Interviewer: The target is a T9SS type A sorting domain-containing protein from a Saprospiraceae bacterium.

Target sequence: MISFNSHQNFIKIEIFPNPAKENFVINVLDYNAEKMHLELFNLTGKRILIQRLFEGSNGIELGSVSSGVFVVKIFEQGRLVKSEKLIRL

Starting nanobody, numbered sequentially along the chain: QVQLQESGGGLVQSGGSLRLSCAASRNISELVSIGWYRQAPGNQRELVASIDRPGSANYVDSVKGRFTISRDIAENTVYLQMNSLNPEDTAVYYCKGWSVEGRSQNNYWGKGTQVTVSS

This is the structural model for those sequences.
């Protein structure tokens, strides 16, 4: 059988829990993921934190971040690959 | 189950240095993050510094350039070197680690160690 892999809906990044308290997890499930990082923004667009991401579970500390609504943006080699709302309790 | 025990707190004059230690009961390499929080009277507990599983350090802006977090995996110990201390650094400092099992998180906290910076 000729294998043309057309599955582009494979989930490669999990973000949990949401809402989060003092921390949350970004789980990178892509075996070949390279040079990934997270940027967290508040609703005014200010970048609150930036952190390198590696394959597997990445712990993100929110202990210095106030309660509110934020945007999690995840980049691979500088290209935006996921954007998700995060509620910090 | 990980138990965390802080040491190295005390009284120091402004401009001085202290080194905090956090001894873990077992394998800190299994934690997704381990580091230090602090709580001043009347304030909420805030992050100071952390080390993620690969060993990358993260700091809050108020301590960058003054504090250095490090770890010794073989000794299951995390350190916080605090230089150029000022009275605003006065707080109880807590060691915190956490792990992920499946989609569940487990948080581990030490009992805290007092750091007091006199003017």

Designer: Every structure and every effect on binding described here comes from computation, not measurement.

Interviewer: The first trial is P54G+S56E+V100A, in the binder's CDR2 and CDR3 loops. What happens?

Designer: It ranks about level with the start, which stays as the reference, the design to beat. Gly54 only grazes target Phe54, where proline rested firmly, and Glu56 just reaches target Arg52. Position 100 trades target Phe16 for Val25. These changes may be minor, or may offset one another.

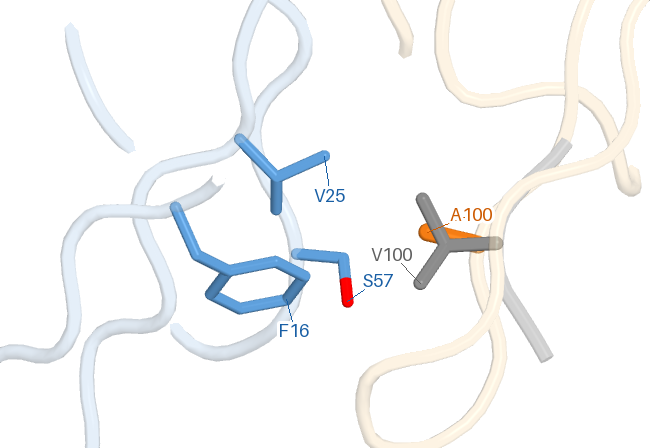
V100A is shown with the old side chain in gray, the new one in orange, and target Phe16, Val25 and Ser57 in blue. Only one of the repeated predictions is pictured each time, with dashes for its possible hydrogen bonds; some don't hold up in repeat predictions, and the text doesn't count them.

Interviewer: What about V32G+N58V+G102Y, spread over all three CDRs?

Designer: It ranks far lower, and no reliable complex is predicted. Glycine removes the side chain that lay against target Gly59, while binder positions 58 and 102 had only skimmed target Gln51 and Phe16. The lost packing could matter, but none of the substitutions is isolated.

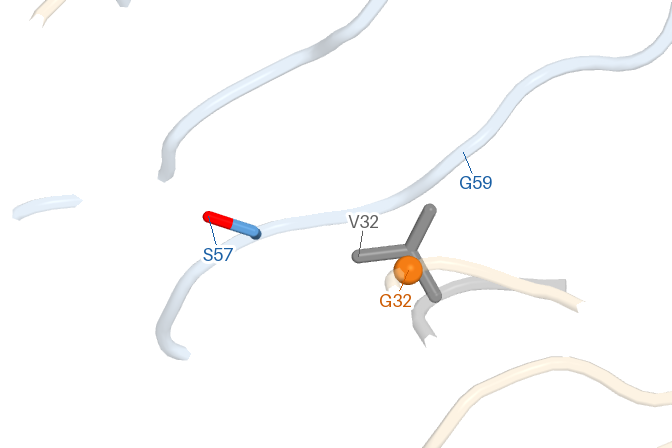
V32G is shown beside target Ser57 and Gly59.

Interviewer: And S33R+S50Q+R53L, in CDR1 and CDR2?

Designer: The modelled interaction gets much weaker, leaving the binder's placement uncertain. Binder Ser33 hydrogen-bonded to target Glu61, with Ser50 close by, and binder Arg53 brushed target Ser57. Arginine might seem a natural partner for glutamate, but longer side chains at 33 and 50 may crowd that spot.

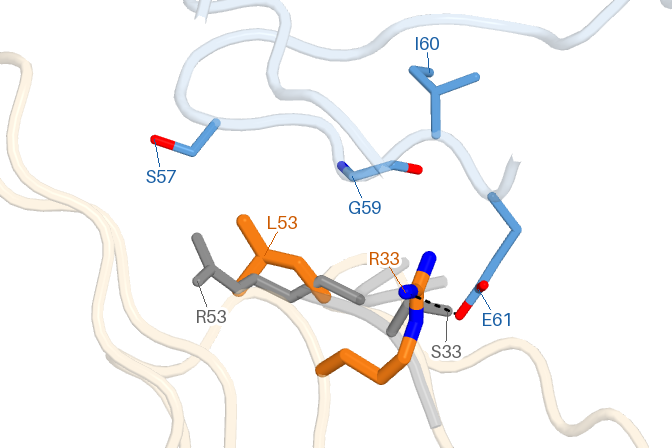
S33R+R53L is shown with target Ser57, Gly59, Ile60 and Glu61.

Interviewer: How does K96L+G102S+R103G, all in CDR3, fare?

Designer: It is predicted to bind far more weakly, with no dependable binding mode. Binder Lys96 formed a salt bridge with target Glu61, and binder Arg103 paired with target Glu14 while lying against Phe16. Neither leucine nor glycine can supply a positive charge, a plausible cause, though G102S may contribute.

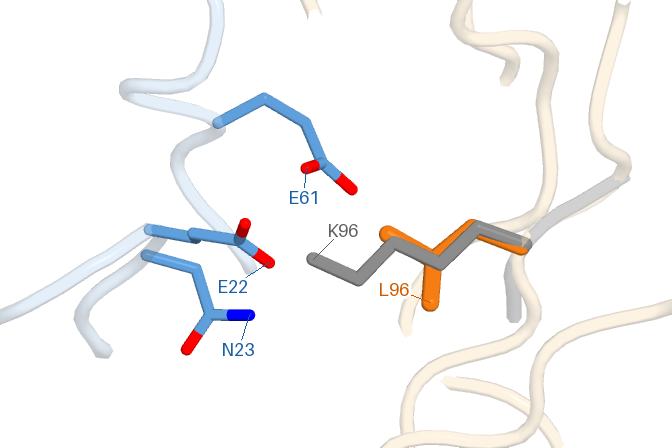
K96L, laid onto the earlier design's pose, is shown with target Glu22, Asn23 and Glu61.

Interviewer: What does S33Y+R53N+K96Y do?

Designer: It also ranks far lower and cannot be placed with confidence. Binder Ser33 and Lys96, both polar partners of target Glu61, become bulky rings. Tyrosine can donate a hydrogen bond but cannot replace lysine's charge. I suspect those changes more than the one at 53, which had little contact.

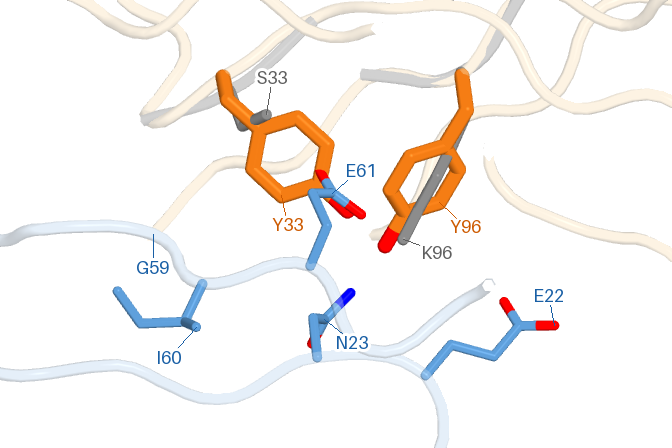
S33Y+K96Y, laid onto the earlier design's pose, is shown with target Glu22, Asn23, Gly59 and Glu61.

Interviewer: And W98L alone, in CDR3?

Designer: That is predicted to bind more tightly and becomes the reference. The tryptophan covered target strand residues Asn23, Val25, Gly59 and Glu61, and hydrogen-bonded to Glu61. Leucine retains only the packing on Asn23. Elsewhere, however, binder Lys96 gains a hydrogen bond to target Asn23, Val100 settles against target Ser57, and the Gly102 backbone bonds to target Asn27. The smaller side chain seems to let the rest of the loop fit better.

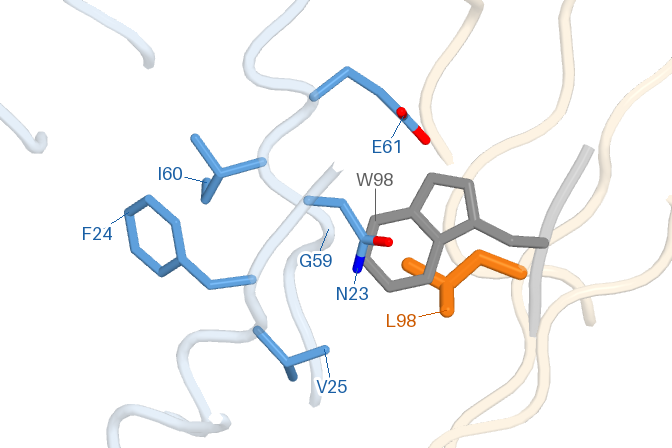
W98L is shown with target Asn23, Val25, Gly59 and Glu61.

Interviewer: What comes of G102L, farther along that loop?

Designer: The modelled interaction gets weaker. The backbone bond to target Asn27 disappears, and leucine finds no lasting contact. Binder Tyr37 gains a hydrogen bond to the backbone of target Glu22, apparently too little to compensate.

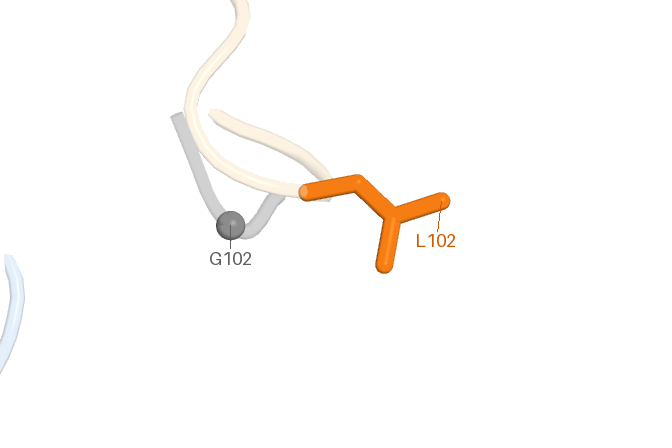
G102L is shown with no target residue close enough to draw.

Interviewer: And the smaller G102S?

Designer: It ranks lower too. Serine merely brushes target Phe16 and Asn27, without the backbone bond. Binder Tyr37 again reaches target Glu22, but Lys96 loses its bond to target Asn23. Since even a small side chain is costly, the loop may need a backbone shape that glycine adopts most easily.

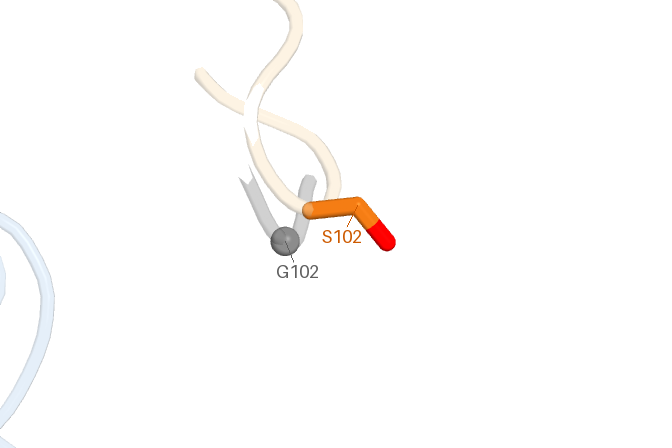
G102S is shown with no target residue within drawing range.

Interviewer: What about S33A+S104Y, in CDR1 and CDR3?

Designer: Predicted binding is much weaker, and no trustworthy pose emerges. Alanine lacks the hydroxyl that bonded to target Glu61, and tyrosine adds bulk where binder Ser104 scarcely met target Phe16. Either or both could be responsible.

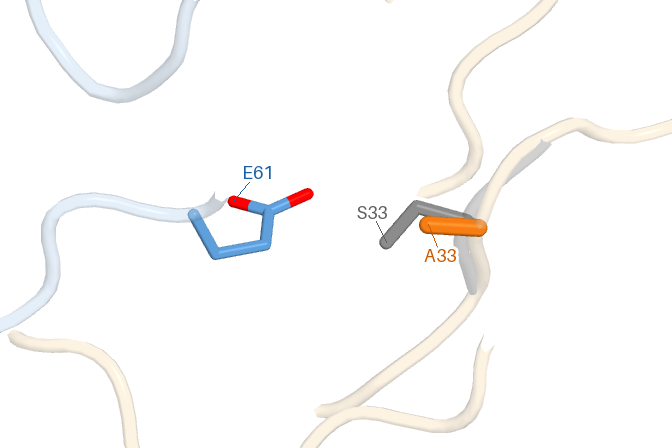
S33A, laid onto the earlier design's pose, is shown with target Glu61.

Interviewer: How does G102N compare with the reference?

Designer: It is predicted to bind more weakly. Asparagine holds no steady contact, and the bond to target Asn27 goes. Binder Lys96 also loses its bond to target Asn23, and Gln105 its packing on target Val25. Asparagine often stands in for glycine in turns, but apparently cannot here.

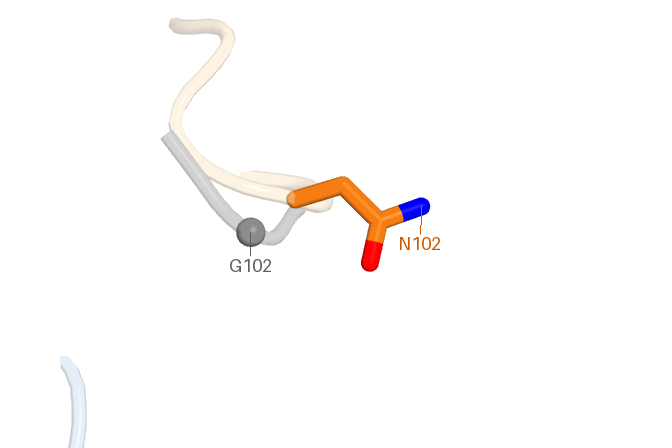
G102N is shown with no target residue near enough to include.

Interviewer: What happens with Q105L, also in CDR3?

Designer: The ranking is essentially unchanged, so glutamine stays. It lay against target Pro17 and Val25 and hydrogen-bonded to Asn23. Leucine cannot make that bond, but extends its packing to target Phe16, Asn23 and Phe24, while binder Val32, Ser33 and Tyr37 also gain packing. The contacts that arrived with W98L are lost, so this looks like an even trade.

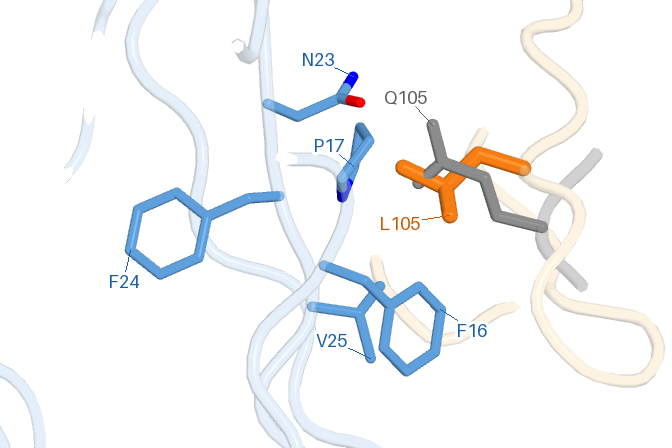
Q105L is shown with target Phe16, Pro17, Asn23, Phe24 and Val25.

Interviewer: And I34M+P54H+S56V, in CDR1 and CDR2?

Designer: The modelled interaction gets stronger, and all three join W98L in the reference. His54 rests on target Phe54 as proline did, and Val56 now meets that ring, where serine had no steady contact. A nonpolar side chain suits an aromatic neighbour, though the trial does not isolate it. Binder Met34, like isoleucine, stays off the target. Binder Val32 gains packing on target Asn58, while Ser33 gives up its bond to target Glu61, so that bond seems dispensable here.

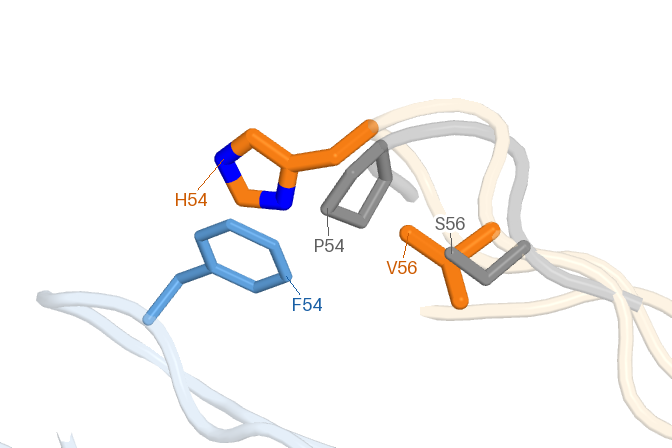
P54H+S56V is shown with target Phe54.

Interviewer: What does V32L do in CDR1?

Designer: It ranks lower. Leucine keeps valine's contacts with target Ser57 and Asn58 and adds Val25 and Gly59, and binder Ser33, Arg53 and Leu98 gain contacts too. But binder Tyr37 loses its packing on target Glu61, Lys96 its bond to target Asn23, and Val100 its contact with target Ser57. The extra bulk may shift the binder away from more useful interactions.

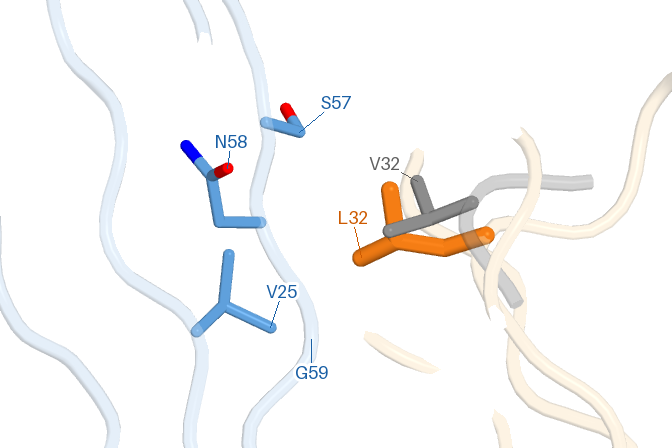
V32L is shown with target Val25, Ser57, Asn58 and Gly59.

Interviewer: And L98W, which restores the tryptophan?

Designer: It is predicted to bind more weakly. Leucine by now only skims the target, whereas tryptophan regains its broad packing and its bond to target Glu61. Binder Ser33 bonds to that glutamate again, and Val100 meets target Phe16. Yet binder Val32 moves from target Ser57 and Asn58 to Gly59, and Tyr37 loses packing on target Glu61. The swap favors leucine in both directions, suggesting that overall fit outweighs this residue's own contacts.

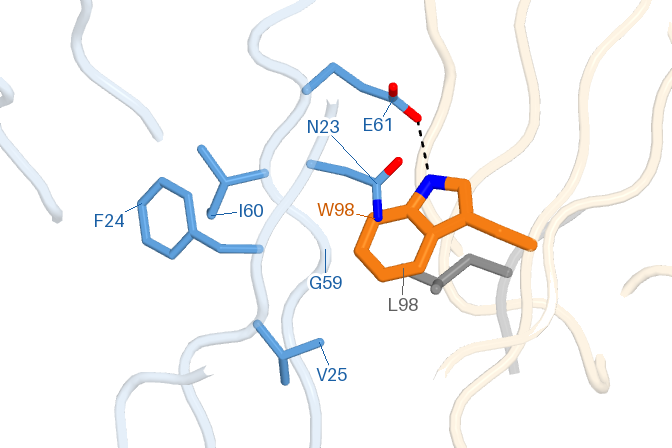
L98W is shown with target Asn23, Val25, Gly59 and Glu61.

Interviewer: How does G102N+Q105V fare?

Designer: The modelled interaction weakens. Asn102 again forfeits the bond to target Asn27. Val105 sits against target Phe16 and Pro17 but cannot hydrogen-bond to Asn23, and binder Lys96 loses its bond there too. Binder Val100 exchanges target Ser57 for Phe16. G102N was unfavorable alone, so valine's share is unclear.

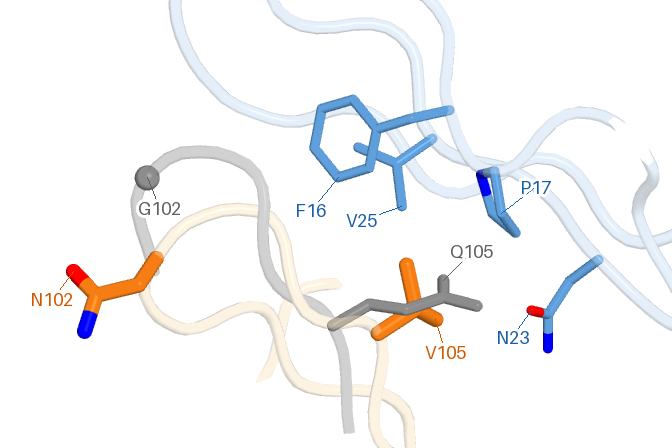
G102N+Q105V is shown with target Phe16, Pro17, Asn23 and Val25.

Interviewer: What about G55D+S99T, in CDR2 and CDR3?

Designer: It ranks higher and becomes the reference. Neither position holds a steady target contact before or after, although binder Val100 gains packing on target Phe16. A change in loop shape is possible, but the contacts do not really explain the result.

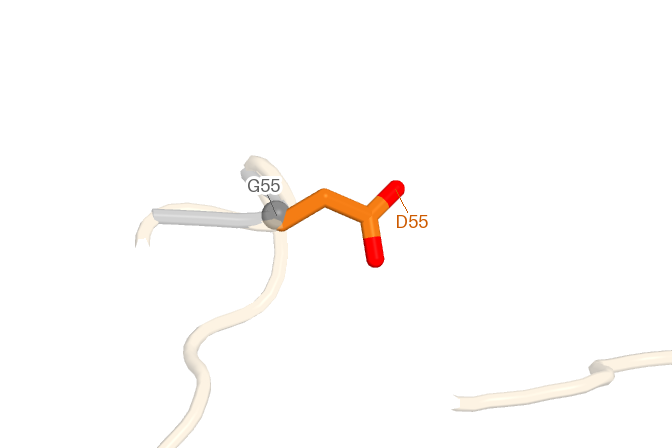
G55D is shown with no target residue close enough to draw.

Interviewer: And S33Y+S50K+H54S, in CDR1 and CDR2?

Designer: It is predicted to bind far more weakly, so the reference stands. The serines at 33 and 50 only grazed target Glu61, and both replacements press against it. Tyr33 hydrogen-bonds to it, Lys50 bonds to target Gln51 and the Gly59 backbone, and Ser54 still meets target Phe54. However, binder Leu47 leaves target Gly63, and Lys96 loses its bond to target Asn23. Bulk near target Glu61 may disturb the wider fit despite attractive local contacts.

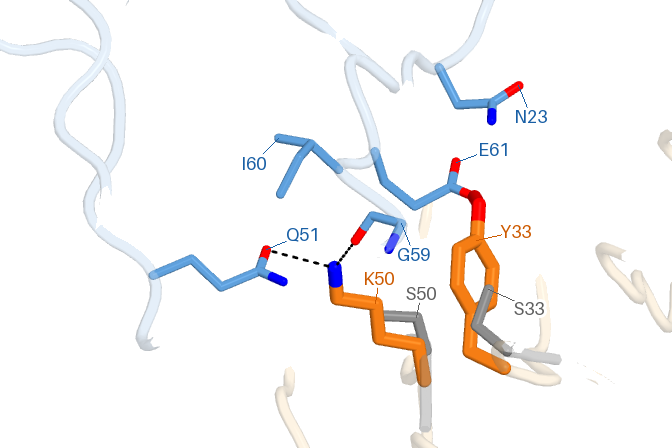
S33Y+S50K is shown with target Asn23, Gln51, Gly59 and Glu61.

Interviewer: Which design is best overall?

Designer: The one carrying I34M+P54H+G55D+S56V+W98L+S99T. It ranks far higher than the start, with moderate confidence in its predicted interface.

Its sequence: QVQLQESGGGLVQSGGSLRLSCAASRNISELVSMGWYRQAPGNQRELVASIDRHDVANYVDSVKGRFTISRDIAENTVYLQMNSLNPEDTAVYYCKGLTVEGRSQNNYWGKGTQVTVSS

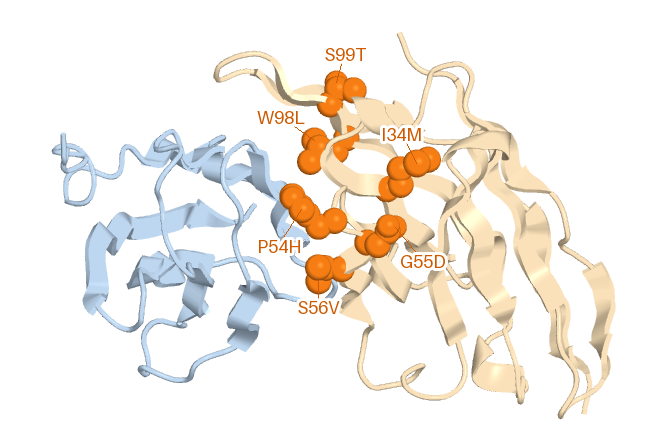
The whole final complex is shown with the target in pale blue, the binder in pale orange, and side chains that differ from the start as orange spheres.

Interviewer: So what does this target want from a binder?

Designer: The predictions favor positive charges facing its glutamates: binder Lys96 at target Glu61, Arg103 at target Glu14, and framework Arg45 at target Glu22. Binder Tyr37 and Leu47 also sit against target Glu61, while binder Lys96, Gln105 and Asn107 hydrogen-bond to target Asn23, though leucine does about as well at 105. Most of these roles are read from the modelled structure rather than from single substitutions.

The favored design also covers the target's aromatic rings, with binder His54 and Val56 on target Phe54, and binder Val100 and Arg103 on target Phe16. The clearest preferences are for restraint in size: leucine over tryptophan at binder position 98, valine over leucine at 32, and glycine at 102, whose backbone reaches target Asn27. On the less direct evidence of combined substitutions, the predictions argue against bulky residues at binder positions 33 and 50, and against removing the charges at 96 and 103.